User: The target is a MmcQ/YjbR family DNA-binding protein.

Target sequence: MNLFEIGCFESFTLSLPGVSLVDQWGARVAKVSGKVFTLLRLVSPDLNSIVFKCPEESFVVLTGIEGVKQAPYFAKRQWVCVSKEAGLSDSELDAYLRRSYQLVAKGLTKQVRQELGIRLE

Starting nanobody, numbered sequentially rather than by an antibody scheme: QVQLVESGGALVQPGGSLRLSCAASGFTSRNYLLRWYRQAPGKEREWVATIFSDGGFTAYEDSVKGRFTISRDDARNTVYLQMNSLKPEDTAVYYCAKNSYDSALKKAYVSWGQGTQVTVSS

Predicted complex (target, then binder):
Amino acid sequence: MNLFEIGCFESFTLSLPGVSLVDQWGARVAKVSGKVFTLLRLVSPDLNSIVFKCPEESFVVLTGIEGVKQAPYFAKRQWVCVSKEAGLSDSELDAYLRRSYQLVAKGLTKQVRQELGIRLE
Amino acid sequence: QVQLVESGGALVQPGGSLRLSCAASGFTSRNYLLRWYRQAPGKEREWVATIFSDGGFTAYEDSVKGRFTISRDDARNTVYLQMNSLKPEDTAVYYCAKNSYDSALKKAYVSWGQGTQVTVSS
Repeated sequence: MNLFEIGCFESFTLSLPGVSLVDQWGARVAKVSGKVFTLLRLVSPDLNSIVFKCPEESFVVLTGIEGVKQAPYFAKRQWVCVSKEAGLSDSELDAYLRRSYQLVAKGLTKQVRQELGIRLE
Repeated sequence: QVQLVESGGALVQPGGSLRLSCAASGFTSRNYLLRWYRQAPGKEREWVATIFSDGGFTAYEDSVKGRFTISRDDARNTVYLQMNSLKPEDTAVYYCAKNSYDSALKKAYVSWGQGTQVTVSS
């Protein structure tokens, strides 16, 4: 699944419990219970890039890949912006987006997760 | 720097199994992304599987899903690729590659092994 294609991005993110999509900041933004976990850039700068949350351990390795950088306007060392040209495979990106969802969903109360059908891994 | 050595490649019949190892030596980092690649004769090197150091997340190329399993043993600085239900199209030289960050140099780098030959033929 080509996650940089907007239809695929929407199908993937909406398959996760509790997810809603909105257009904000020139991007298609995916939120779990109102909290951003990923977005697809629809305008320059960084057109066709995907932003997601990652652990700091992953951040230092990921930002060493050409085409992956600190996401502008997001918390330092916690969010990366990945260009299509960075060469992450679709399966690798899928794994990172699912992890971003889990990291953000951990910040929700147990009651909210239960109401939305969210299970933490 | 990290030195990587692959092992475990062999000649095997279709339907058979092999376990490849990628052993790292030298200075190693807790934070890494390790990938297996393969290169068949006359073809470009292609990605096979990835393991992330920070949670055991794995990713697989579609044609190997359900047949190959990547795993790690951090105490031995070794990553494994368990390959089951092998097919002739799995014949290739298999390479491991490790994306690491050197905090002393403040520089990311990739290390490659020399490869191990897997041959699947009747």

Model: All structures and changes in binding described here are predictions, not measurements.

User: What do Phe57Tyr in the binder's CDR2 and Tyr101Trp in CDR3 do together?

Model: They are expected to reduce affinity greatly. In the starting design, Phe57 rests against target Arg99 and Tyr101 against target Val60, whereas the variant has no reliable placement. The added hydroxyl or the larger ring may fit badly, but their effects cannot be separated. The starting design remains the incumbent.

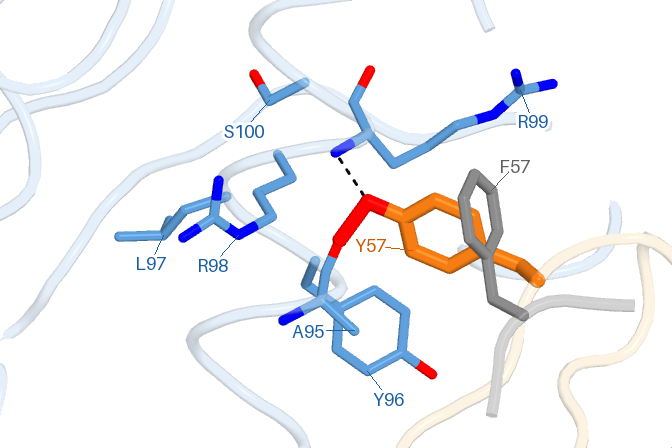
Phe57Tyr near target Ala95, Tyr96 and Arg99, with the old side chain gray, the new one orange and target residues blue. Only one of the repeated predictions is pictured each time, with dashes for its possible hydrogen bonds; the text follows the consensus of the predictions, so the two can differ.

User: What about Asn99Val in CDR3?

Model: This is a far poorer predicted binder, so the incumbent stays. Binder Asn99 only grazes target Val61 and Ile65. Valine might seem suited to those hydrophobic neighbours, yet no convincing complex emerges. Such light contacts do not explain so large a loss.

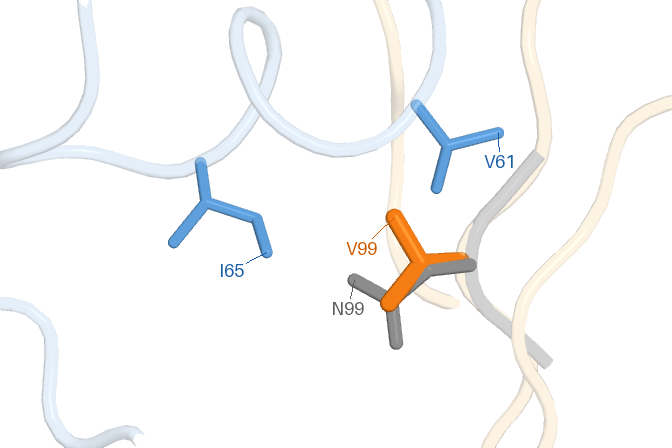
Asn99Val beside target Val61 and Ile65.

User: How does Phe52Arg in CDR2 fare?

Model: It is expected to reduce affinity sharply and is dropped. Phe52 lies against target Glu92 and Tyr96, while the arginine variant cannot be placed with confidence. Target Arg99 is nearby, so repulsion between positive charges is a plausible cause.

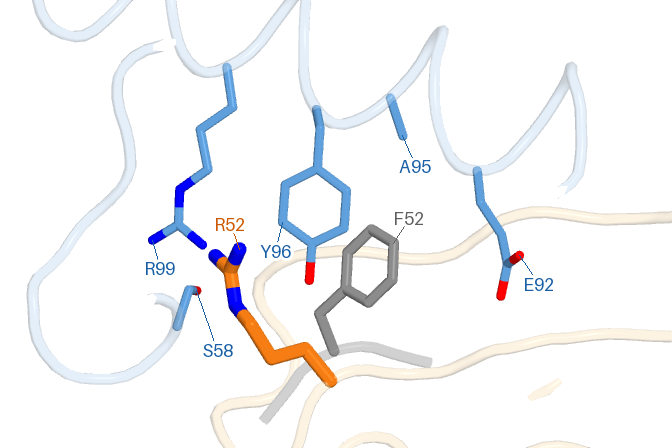
Phe52Arg laid onto the earlier design's pose, with target Ser58, Glu92, Tyr96 and Arg99.

User: And Phe52Tyr?

Model: Tyrosine gives a poorer predicted binder than the incumbent, though the loss is smaller than with arginine. It retains the ring that meets target Glu92 and Tyr96, but the binding arrangement becomes uncertain. Perhaps there is little room for a hydroxyl at the ring's tip. Phe52 stays.

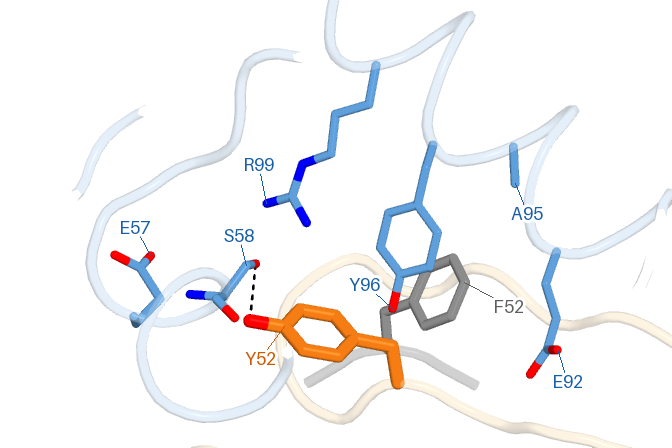
Phe52Tyr among target Ser58, Glu92, Tyr96 and Arg99.

User: What happens with Thr28Ile in CDR1 plus Phe52Glu?

Model: The pair is expected to enhance affinity greatly, and this variant becomes the incumbent. Binder position 28 makes no consistent target contact before or after. Where Phe52 offers only packing, Glu52 hydrogen-bonds to target Ser58 and Tyr96 and forms a salt bridge with Arg99. These polar partners suggest that Glu52 drives the gain, although it is not tested alone.

Elsewhere, binder Leu33 gains contact with target Val61, while binder Asn31, Trp47 and Thr50 lose their packing against target Glu57, Ser89 and Glu92, respectively.

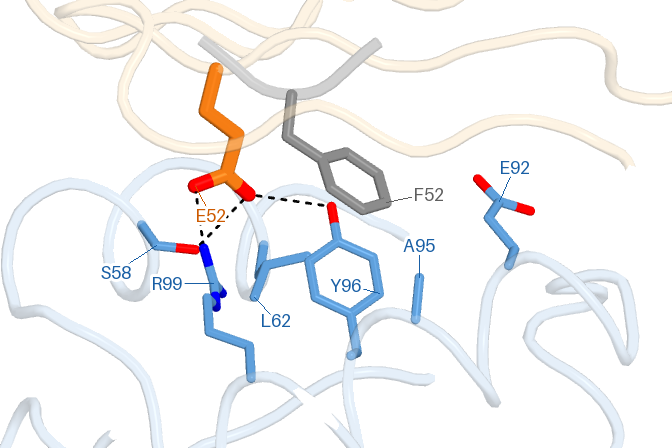
Phe52Glu with target Ser58, Tyr96 and Arg99.

User: From there, what do Asn31Leu in CDR1 and Glu52Phe do?

Model: They make a much poorer predicted binder, and neither is kept. Asn31 touches target Val60 in the incumbent, but the variant has no dependable bound structure. Phenylalanine cannot reproduce Glu52's polar bonds to target Ser58, Tyr96 and Arg99, which probably matters, though Leu31 may share the blame.

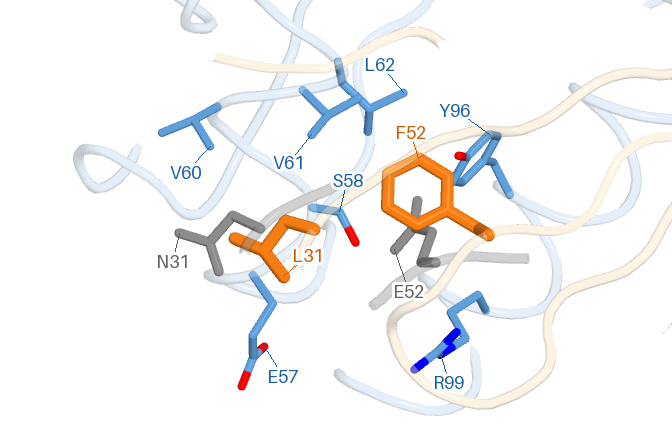
Glu52Phe and Asn31Leu with target Ser58, Val60, Tyr96 and Arg99.

User: What is the effect of Phe57Asp?

Model: A large reduction in affinity is expected, so the incumbent stands. Phe57 now covers target Ala95, Tyr96 and Arg99 along a helix, and with aspartate the binder's position is unresolved. A short carboxylate probably cannot replace the ring's broad surface, even with an arginine nearby.

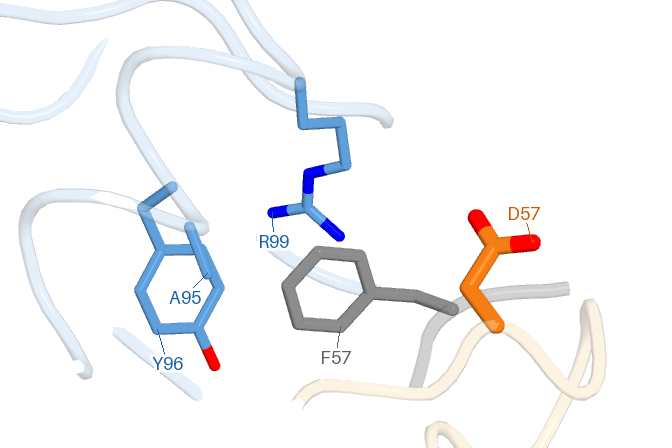
Phe57Asp superimposed on the earlier design's pose, beside target Ala95, Tyr96 and Arg99.

User: How about Arg35Met in CDR1 with Phe57Lys?

Model: The variant is a far poorer predicted binder and is set aside. It has no trustworthy pose. Methionine cannot form Arg35's salt bridge to target Glu92, and lysine replaces the ring on target Ala95, Tyr96 and Arg99 with a positive charge near that arginine. Either change could be costly.

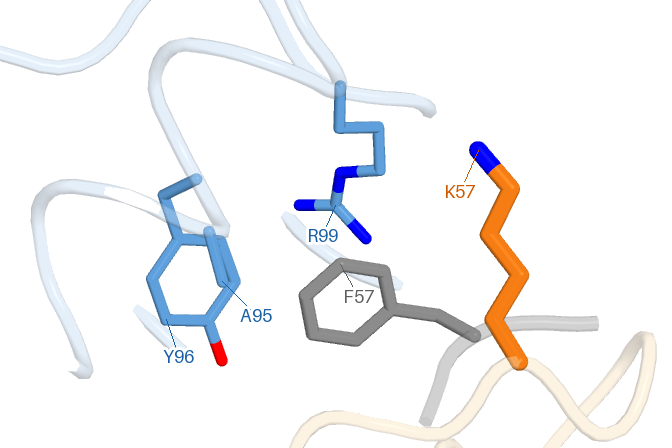
Phe57Lys laid onto the earlier design's pose, with target Ala95, Tyr96 and Arg99.

User: What does Tyr32Phe in CDR1 do?

Model: Predicted affinity is essentially unchanged, and the incumbent keeps Tyr32. Either ring just brushes target Val61, suggesting that the hydroxyl contributes little to the interface.

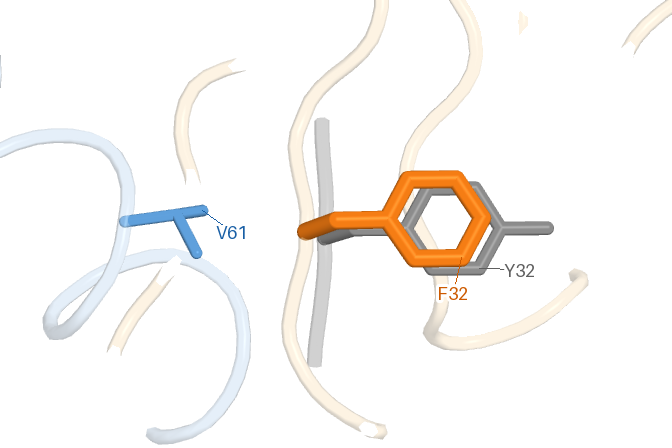
Tyr32Phe next to target Val61.

User: And Arg35His?

Model: It is expected to reduce affinity severely and is not adopted. Arg35 pairs with target Glu92, whereas the histidine variant finds no well-defined position. Histidine is shorter and mostly neutral, so it probably lacks both the reach and the charge for that salt bridge.

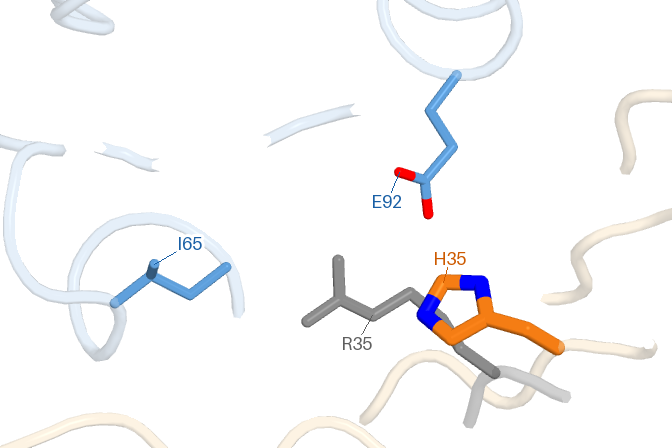
Arg35His near target Ile65 and Glu92.

User: How does Ala108Val in CDR3 fare?

Model: This is a better predicted binder and becomes the incumbent. Ala108 scarcely reaches target Gly64, while Val108 packs against it. Glycine has no side chain, so valine plausibly fills space left open on the helix surface. Binder Asn31 also regains its packing on target Glu57, and binder Asn99 gains a hydrogen bond to the backbone of target Val61.

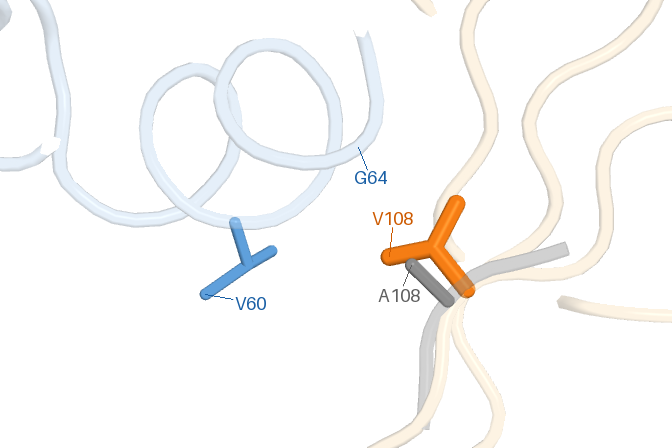
Ala108Val beside target Val60 and Gly64.

User: What about Leu33Trp in CDR1 with Thr50Phe in CDR2?

Model: Together they are expected to reduce affinity greatly, leaving the incumbent in place. Leu33 sits against target Val61, and Thr50 lightly touches target Glu92 and Tyr96. In the variant, Trp33 meets target Ile65, Leu88 and Glu92 and hydrogen-bonds to Tyr96, while Phe50 presses on target Glu92 and Tyr96.

However, the binder shifts. Despite further new packing, its Asn31 and Asn99 lose hydrogen bonds to the target backbone at Glu57 and Val61. The bulky rings may push it out of a more favorable fit.

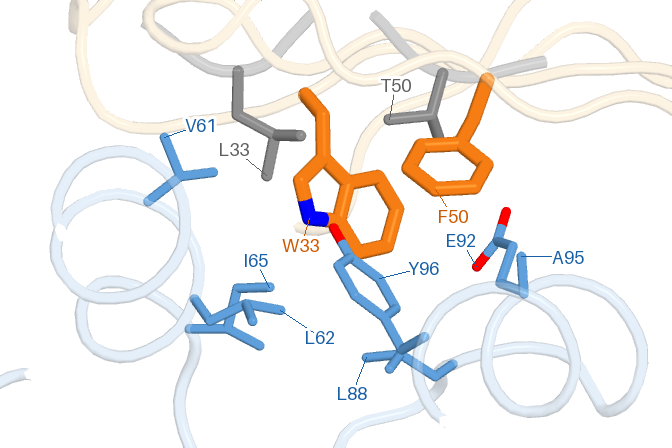
Leu33Trp and Thr50Phe with target Val61, Ile65, Leu88, Glu92 and Tyr96.

User: What does Arg35Met do on its own?

Model: It yields a much poorer predicted binder, so Arg35 stays. The arginine now lies against target Ile65 as well as pairing with Glu92, and the variant gives no credible complex. Methionine is long and hydrophobic but uncharged. Taken with the histidine result, this points to the salt bridge as the important feature.

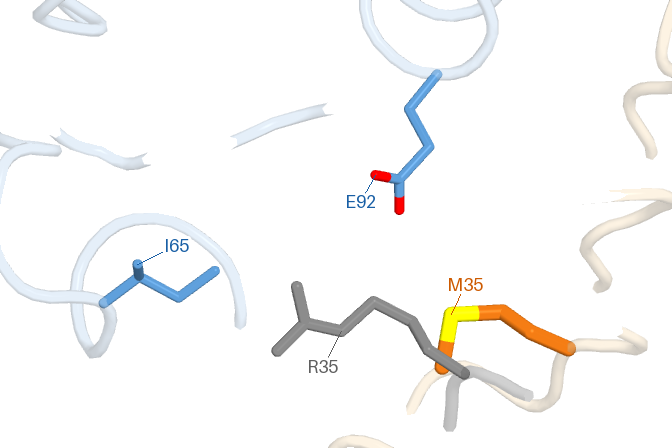
Arg35Met near target Ile65 and Glu92.

User: What happens with Asn99Tyr and Tyr109Phe, both in CDR3?

Model: These mutations are expected to enhance affinity, and both join the incumbent. Binder position 99 trades its hydrogen bond to the backbone of target Val61 for packing on Ile65. Position 109 has no persistent target contact with either ring. Binder Thr50 and Asp62 gain hydrogen bonds to target Glu92 and Ser91, respectively, and Glu52 settles against target Tyr96.

Tyr99 is the likelier contributor, perhaps reaching surface that the shorter valine cannot, but no variant isolates it.

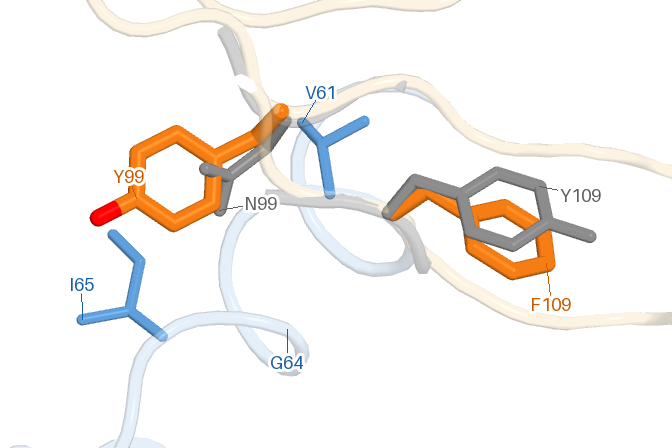
Asn99Tyr and Tyr109Phe with target Val61, Gly64 and Ile65.

User: And Glu52His?

Model: Expected affinity is about the same, so the incumbent retains Glu52. Histidine loses the salt bridge to target Arg99 but keeps the hydrogen bonds to Ser58 and Tyr96, adding packing on Ser58 and Leu62. Binder Leu33 also reaches target Leu62, and binder Asp54 hydrogen-bonds to target Ser58. These gains may offset the missing charge.

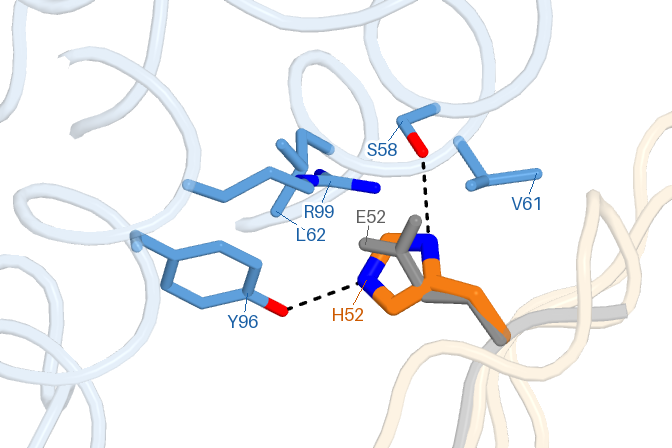
Glu52His among target Ser58, Leu62, Tyr96 and Arg99.

User: Which design is best overall?

Model: The incumbent carrying Thr28Ile, Phe52Glu, Asn99Tyr, Ala108Val and Tyr109Phe, a far better predicted binder than the start, with a confidently modelled interface.

Its sequence: QVQLVESGGALVQPGGSLRLSCAASGFISRNYLLRWYRQAPGKEREWVATIESDGGFTAYEDSVKGRFTISRDDARNTVYLQMNSLKPEDTAVYYCAKYSYDSALKKVFVSWGQGTQVTVSS

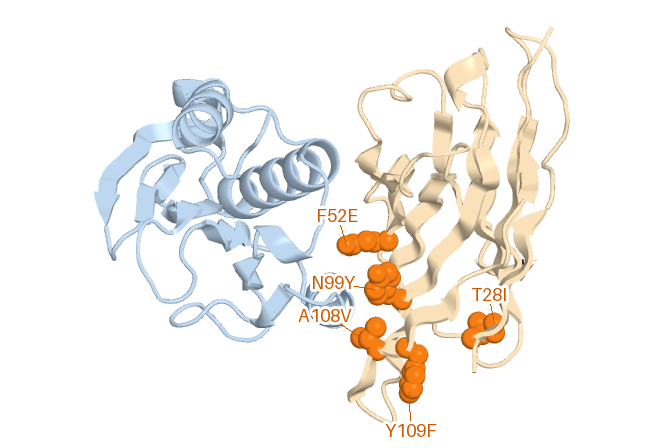
The whole final complex, with the target pale blue, the binder pale orange and side chains that differ from the start as orange spheres.

User: What does this target want from a binder?

Model: The predictions favor two polar anchors on the binder. One is arginine at 35, paired with target Glu92. The other is a side chain at 52 that hydrogen-bonds to target Ser58 and Tyr96. Glutamate and histidine serve about equally, so the salt bridge to target Arg99 appears replaceable.

Around these, they favor Phe57 across target Ala95, Tyr96 and Arg99, and Val108 against target Gly64. Tyr99 on target Ile65 also appears useful, though its evidence comes from a paired mutation. Binder Leu33 and Tyr101 cover target Val61 and Val60, while Trp47, Thr50 and Asp62 engage the target's Ser89 to Glu92 stretch.

The predictions disfavor methionine or histidine at binder position 35, arginine or tyrosine at 52, aspartate at 57, valine at 99, and large rings at 33 and 50 together. Added bulk seems to help where it fills a gap without displacing the binder.